Student: The target is a type II toxin-antitoxin system VapC family toxin from Caldilinea sp.: MIYLDTSALVAYYVPEPLSDIAQERLLAASAVMVSELAQIEFFSALALRQRLGHLSLSDAQRVATLFASHLAQGLYISLHLSSAVYQQAQMYIRRFDLAVKAPDALHLATAAFAQAPLVTADRQLARNAELLDIPCELLSP

The starting nanobody, numbered sequentially along its chain, is: EVQLVESGGGVVQPGGSLRLSCVASRISDNLGNVAWYRQTPGNQRDWLATISILDDTKYADSVKGRFTVSRDNAKNTVYLQMNSLRPEDTALYYCRDDFLGYWGQGTLVTVSS

Predicted structure:
């Protein structure tokens, strides 16, 4: 079982160099978890790509509809962010020795509480997971 | 678990053409990444072609230039257009979506003179 951050979701649904690797990893997992944070960040990432002209409106809508249908069909385990997750994310940041932004700290804490390795395409997040002894897999060529 | 349904197989002479179709068994299920495979008796399924969520395509060397995968979003259908068919293309053909199901029964293509 694995926990995906938003960068891993984008790699799977939006064609890019990491898409094949993301596909292989998702298909190999017994269960795939996405937090409510990763879900809204994913739709925000589609909106940004559309505003920048990197996706057409129709393509952004197709991808959004597909992801929403996968959520509705129960193909992902959707995770709620508890107060304990927010507190743990705060503790990661309050070390003041990691380059960790608030969304990143929430992803790290969520993966840790879910007891699932974090799968990400973000190198800095993967490095922070390593420094925090949180199991992590970096999607890379 | 949702199955994909293949159709369009049949008997055709060498050099002929067929178009296979792939739909989800439930109308509400949207096709994402879809791949086509074929299987001959006693062998494992061979990958032939993939169409991604946003219509990028890839092909196995054995079919490149002869087979074309495509999608019709309005019909929620994926097609495999097979041209210049050869006796070696005789097989049971399957489609598969990343999330939407088991292997179905497939559709039989027979290429014979």
């Amino acid at each position: 079982m694995i926990y995906l951050d938003t960068s891993a979701l984008v790699a799977y649904y939006v064609p890019e160099p990491l898409s094949d690797i993301a596909q292989e990893r998702l298909l190999a997992a017994s269960a795939v978890m996405v937090s409510e944070l990763a879900q809204i960040e994913f739709f925000s990432a589609l909106a940004l790509r559309q505003r920048l002209g990197h996706l057409s409106l129709s393509d952004a809508q197709r991808v959004a509809t597909l992801f929403a249908s996968h959520l509705a069909q129960g193909l992902y385990i959707s995770l709620h962010l508890s107060s304990a997750v927010y507190q743990q994310a705060q503790m990661y940041i309050r070390r003041f020795d990691l380059a960790v932004k608030a969304p990143d700290a929430l992803h790290l804490a969520t993966a840790a509480f879910a007891q699932a390795p974090l799968v990400t395409a973000d190198r800095q997040l993967a490095r922070n997971a390593e420094l925090l002894d949180i199991p992590c897999e970096l999607l890379s060529p | 678990e949702v199955q994909l349904v293949e159709s369009g197989g049949g008997v055709v002479q060498p050099g002929g053409s067929l178009r296979l179709s792939c739909v989800a068994s439930r109308i509400s299920d949207n096709l994402g990444n879809v791949a086509w495979y074929r299987q001959t008796p006693g062998n494992q399924r061979d990958w032939l072609a993939t169409i991604s969520i946003l219509d990028d395509t890839k092909y196995a060397d054995s079919v490149k230039g002869r087979f074309t995968v495509s999608r019709d979003n309005a019909k929620n259908t994926v097609y495999l257009q097979m041209n210049s068919l050869r006796p070696e293309d005789t097989a049971l053909y399957y489609c598969r979506d990343d999330f939407l199901g088991y292997w179905g029964q497939g559709t039989l293509v027979t290429v014979s003179s």

Tutor: All structures and binding changes here are computed predictions, not observations.

Student: Is L54I+D55P+D56N bad news for the nanobody's binding?

Tutor: Yes, very bad news in the prediction. In the starting CDR2, L54 rests against the target's P15, D59 and V63, D55 forms a salt bridge with its R62, and D56 touches its P15. The variant has no reliable pose. Proline may distort the loop, but no swap can be singled out.

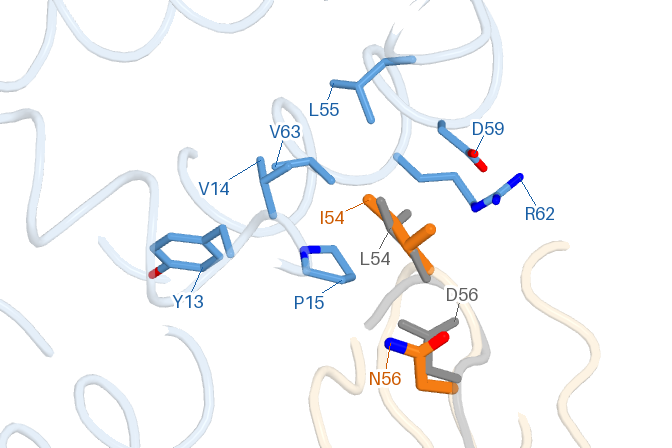
L54I and D56N near target P15, D59, R62 and V63, with old side chains gray, new ones orange and target residues blue. The close-ups each come from a single predicted structure, whose polar contacts are dashed; the description keeps to bonds found in a majority of the models.

Student: What do you predict for G32W+N33W+L54N?

Tutor: Probably much weaker engagement, with no dependable pose. In CDR1, G32 only grazes the target's L66, and N33 its Y12 and Q23. The tryptophans may be too bulky, while asparagine at 54 gives up a hydrophobic side chain.

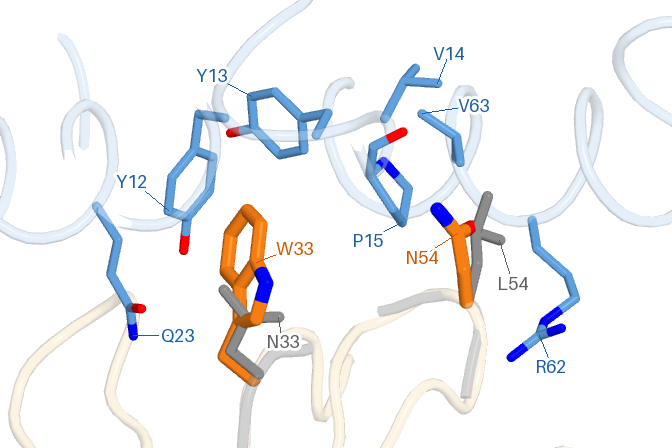
L54N and N33W, laid onto the earlier design's pose, near target Y12, P15, Q23 and V63.

Student: Does D29N+D56T+K58R improve binding?

Tutor: No, it is a predicted regression. N29 keeps the hydrogen bond to target Q73, and R58 keeps the salt bridge to target D20 while adding packing. The binder's F99 gains target Y76, but T56 hardly reaches target P15, and the binder's I53 loses target Y13. Those losses may outweigh the gains.

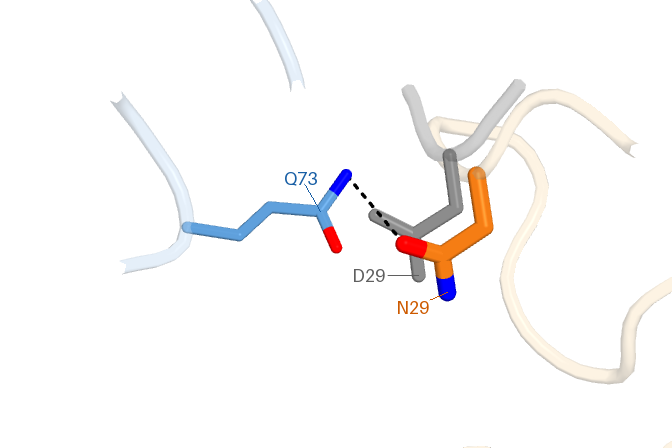
D29N beside target Q73.

Student: Does N30I hurt?

Tutor: No, it is predicted to help. In CDR1, N30 merely brushes the target's T65, L66 and S69, whereas I30 packs against L66 and S69. A hydrophobic side chain likely suits the exposed leucine on this helix, even though the binder's I53 loses target Y13. This becomes the working design.

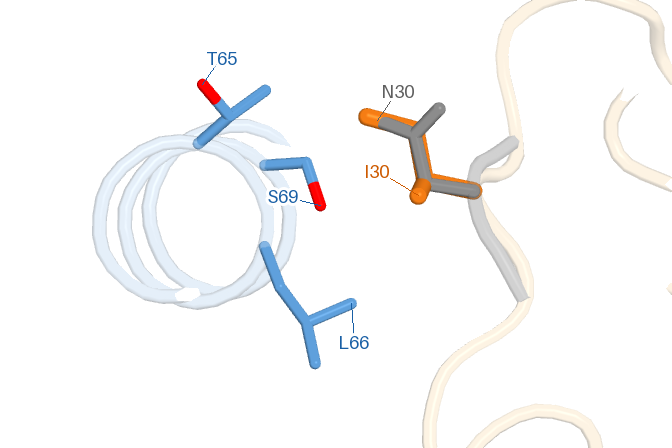
N30I beside target T65, L66 and S69.

Student: What should I expect from L31V+I53M+D98M?

Tutor: Probably weaker engagement than the working design. V31 loses leucine's faint touch on target L66, while M53 keeps isoleucine's contacts. In CDR3, M98 still lies against the target's Q23 and L27 but lacks aspartate's hydrogen bonds to Y12 and Q23. The binder's D29 also loses its bond to target Q73. New bonds from its N33 and F99 to target Y12 apparently don't compensate.

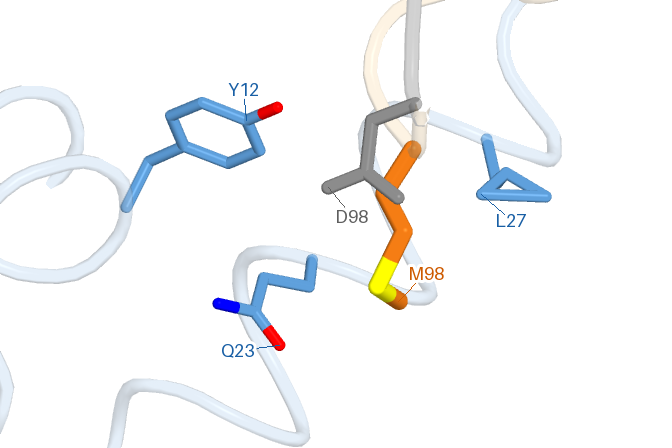
D98M beside target Y12, Q23 and L27.

Student: Is S52T an improvement?

Tutor: No, predicted binding is neither better nor worse. Threonine's extra methyl turns a glancing CDR2 contact with target P15 into packing, but that seems too little to matter. The working design keeps S52.

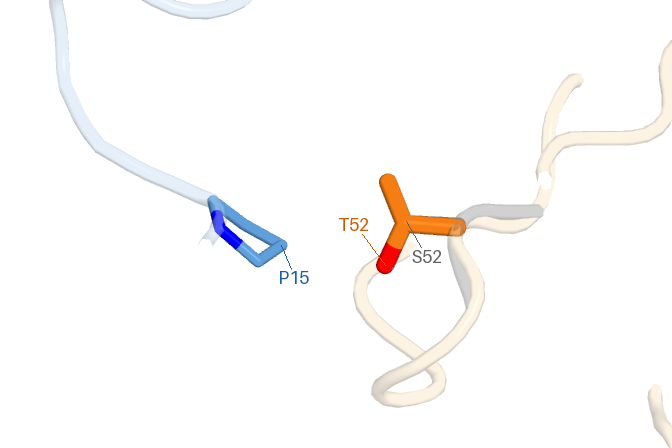
S52T beside target P15.

Student: Is S28R bad news?

Tutor: Neither good nor bad, as modelled. Serine and arginine both just skim target Q73 from CDR1, and the binder's framework N73 stops packing against target R62. The new charge finds no partner, so S28 stays.

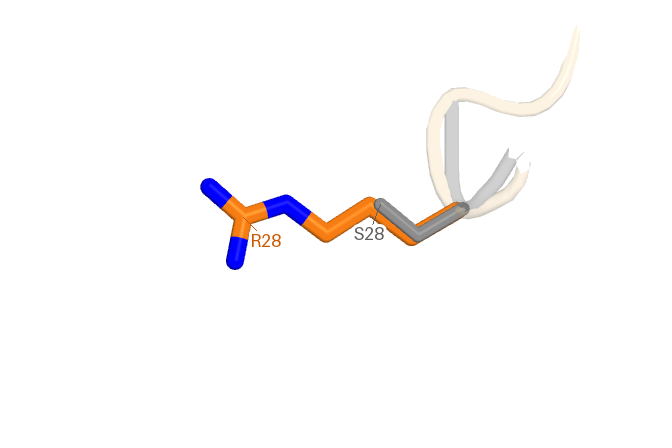
S28R, with no target residue close enough to be drawn.

Student: What is the likely consequence of I53L?

Tutor: Probably weaker engagement. Leucine keeps the backbone hydrogen bond to target R62 and the packing against L66, and even reaches V63, so the contacts don't explain the drop. Perhaps isoleucine's branching near the backbone holds CDR2 in a better shape.

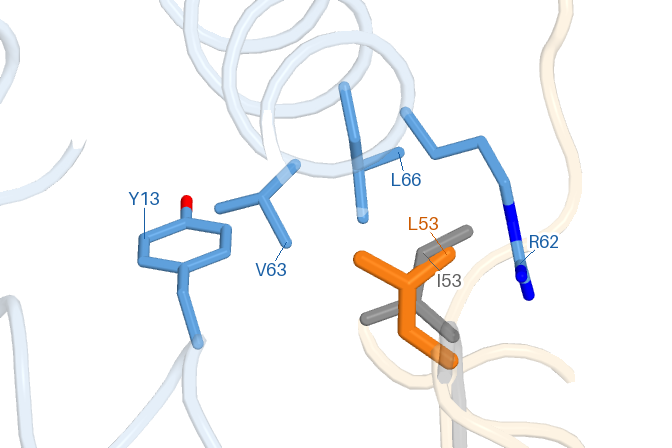
I53L among target Y13, R62, V63 and L66.

Student: Does D29H+G32V+D98N bind better?

Tutor: No, the prediction is a large regression, without a trustworthy pose. The swaps replace the aspartates that hydrogen-bond to the target's Q73, Y12 and Q23, and add a side chain near its L66. Glycine 32 may provide needed room or flexibility, though that swap isn't isolated.

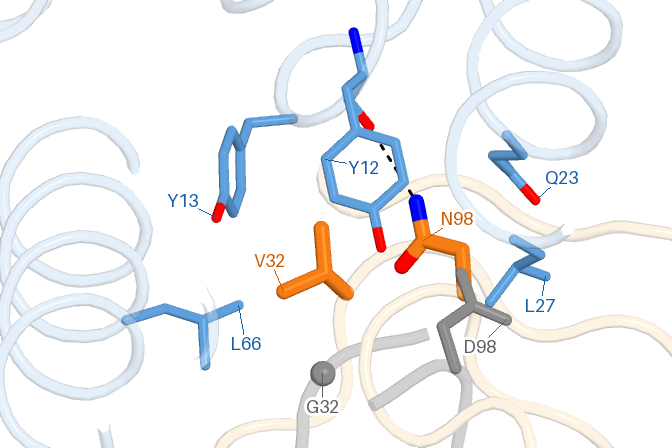
D98N and G32V near target Y12, Q23, L27 and L66.

Student: Does D56P harm binding?

Tutor: Yes, severely, according to the model. D56 lies against target P15, and with proline alone no convincing pose emerges. Proline restricts the backbone and has no amide hydrogen, so I suspect it disrupts the CDR2 turn.

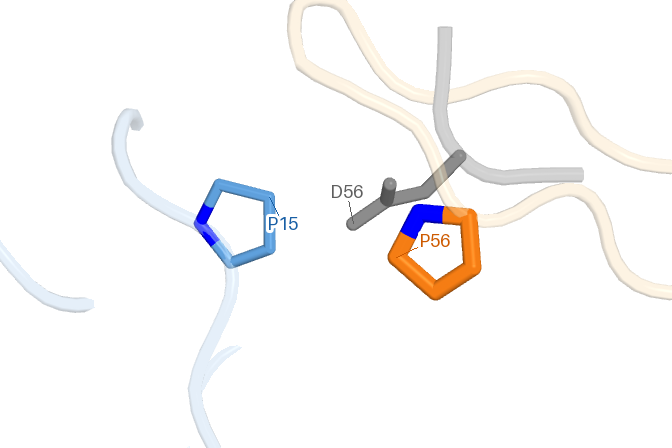
D56P beside target P15.

Student: What do you predict for D55L?

Tutor: Probably no change in engagement. The salt bridge to target R62 disappears, and leucine finds no lasting contact. The binder's I53 loses its backbone bond to R62 too, but its framework R71 no longer sits near that like charge. Less repulsion may offset the losses. The working design keeps D55.

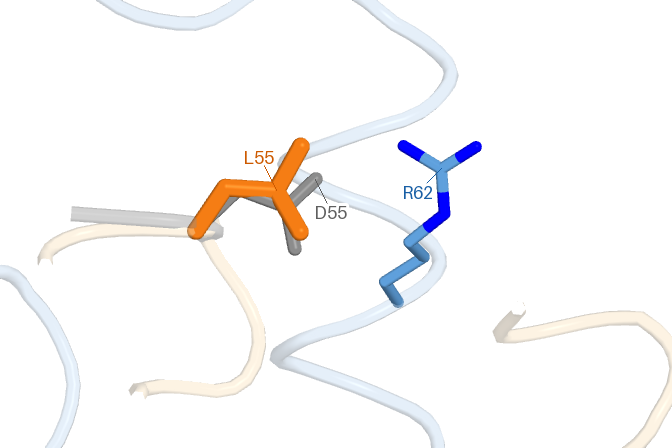
D55L beside target R62.

Student: Does S28D+D98L+F99H represent an improvement?

Tutor: No, computed binding is about the same. D28 drifts away from target Q73, and L98 retains only packing against target Q23. F99 covers the target's Y12, L26, H70, L75 and Y76, whereas H99 lies against Y12, Y13 and H70 and bonds to Y12 through its backbone. The binder's L100 picks up target L75. Gains and losses seem to balance, and nothing is carried forward.

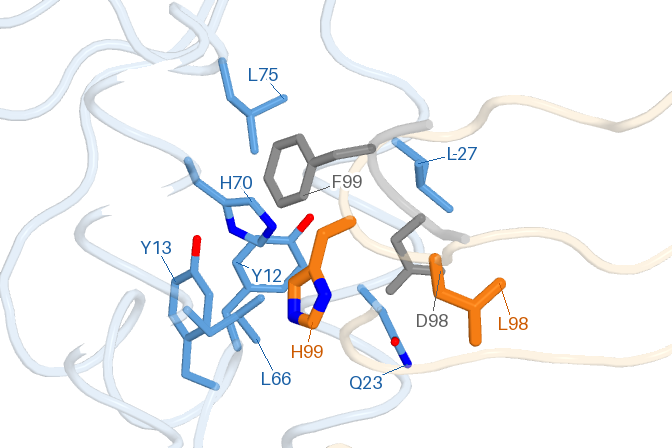
F99H and D98L among target Y12, Y13, Q23, H70 and L75.

Student: Is I30L+L54P+D98Y bad news?

Tutor: Yes, predicted binding falls sharply, and no pose is credible. All of these positions touch the target: 30 at L66 and S69, 54 at P15, D59 and V63, and 98 at Y12, Q23 and L27. Another CDR2 proline is a plausible culprit, but the other swaps could contribute.

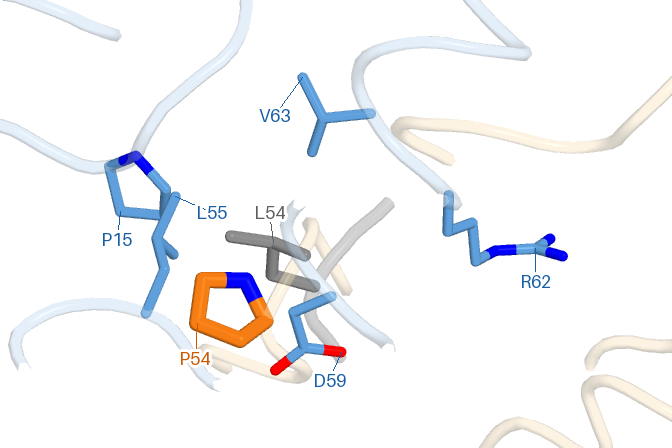
L54P near target P15, D59, R62 and V63.

Student: What should I expect from I30H+L31H+L54I?

Tutor: Probably far weaker engagement, again with no settled pose. More polar histidines replace the hydrophobic CDR1 residues near target L66, and isoleucine changes the shape offered to target P15 and V63. Each variant altering L54 so far fares badly, but always with other swaps present.

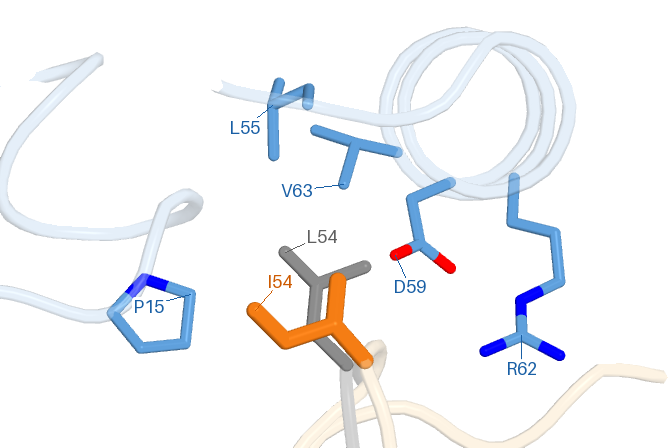
L54I near target P15, D59, R62 and V63.

Student: Does L31E+N33L+I53E improve matters?

Tutor: No, it is a large predicted regression, and the binder cannot be placed reliably. L31 and I53 both face target L66, while N33 grazes target Y12. Glutamates beside that leucine would probably be costly to strip of water, even with target R62 nearby.

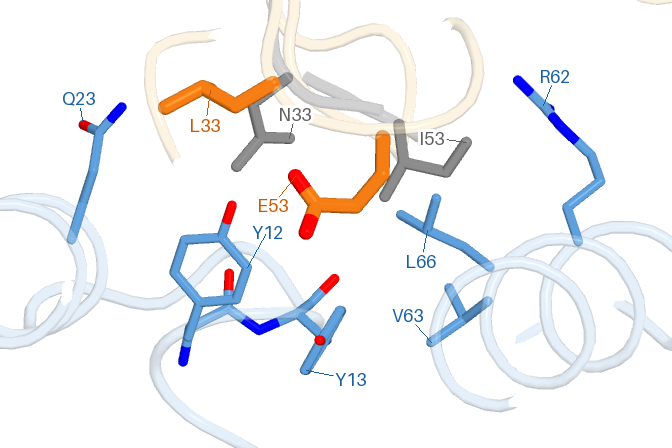
I53E and N33L, laid onto the earlier design's pose, near target Y12, R62, V63 and L66.

Student: Is D29Y+D98L+L100F bad news for binding?

Tutor: No, the prediction is very good news, and this becomes the working design. Y29 trades aspartate's hydrogen bond to target Q73 for packing against target L75. In CDR3, L100 scarcely touches target Q73, but F100 settles against H70, L75 and Y76. L98 gives up aspartate's hydrogen bonds and its contact with target L27, keeps packing against Q23, and bonds to Y12 through its backbone.

The binder's F99 leaves the target's L26 and L75, gaining Y13 and a backbone bond to Y12, while the backbone of the binder's S28 bonds to target Q73. Aromatic rings covering the patch around target L75 plausibly drive the gain, especially as D98L also appears in a neutral variant, but no swap is isolated.

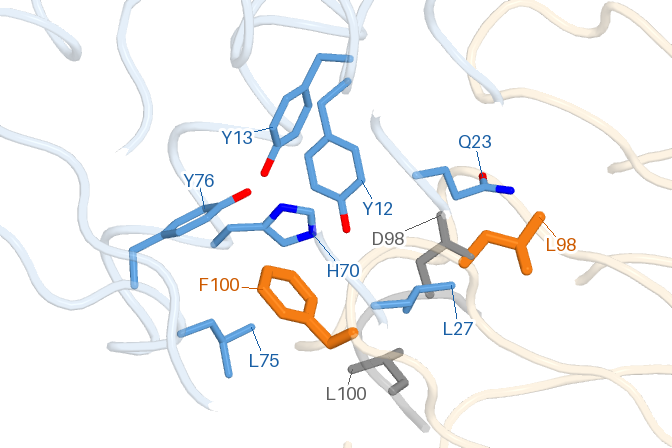
D98L and L100F among target Y12, Q23, H70, L75 and Y76.

Student: Which design is best overall?

Tutor: The one carrying D29Y+N30I+D98L+L100F, with a confidently modelled interface and far better predicted binding than the start: EVQLVESGGGVVQPGGSLRLSCVASRISYILGNVAWYRQTPGNQRDWLATISILDDTKYADSVKGRFTVSRDNAKNTVYLQMNSLRPEDTALYYCRDLFFGYWGQGTLVTVSS

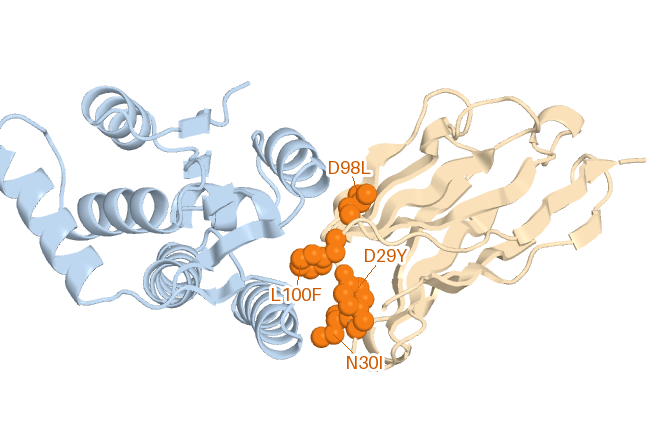
The final complex, with the target pale blue, the binder pale orange and side chains that differ from the start as orange spheres.

Student: So what does this target want from a binder?

Tutor: The predictions favor hydrophobic coverage. Isoleucines at binder positions 30 and 53 suit target L66, and single swaps support both choices. The best design sets aromatic Y29, F99 and F100 across the target's Y12, Y13, H70, L75 and Y76, with L98 against its Q23, and keeps L54 against its P15 and V63.

Backbone hydrogen bonds reach the target's Y12, R62 and Q73. The binder's K58 and D55 form salt bridges with target D20 and R62, though D55 appears replaceable.

The predictions argue against proline at 56 and leucine at 53. Less certainly, since these swaps come in combinations, they disfavor other CDR2 prolines, replacing L54, enlarging G32, and putting polar or charged side chains against target L66.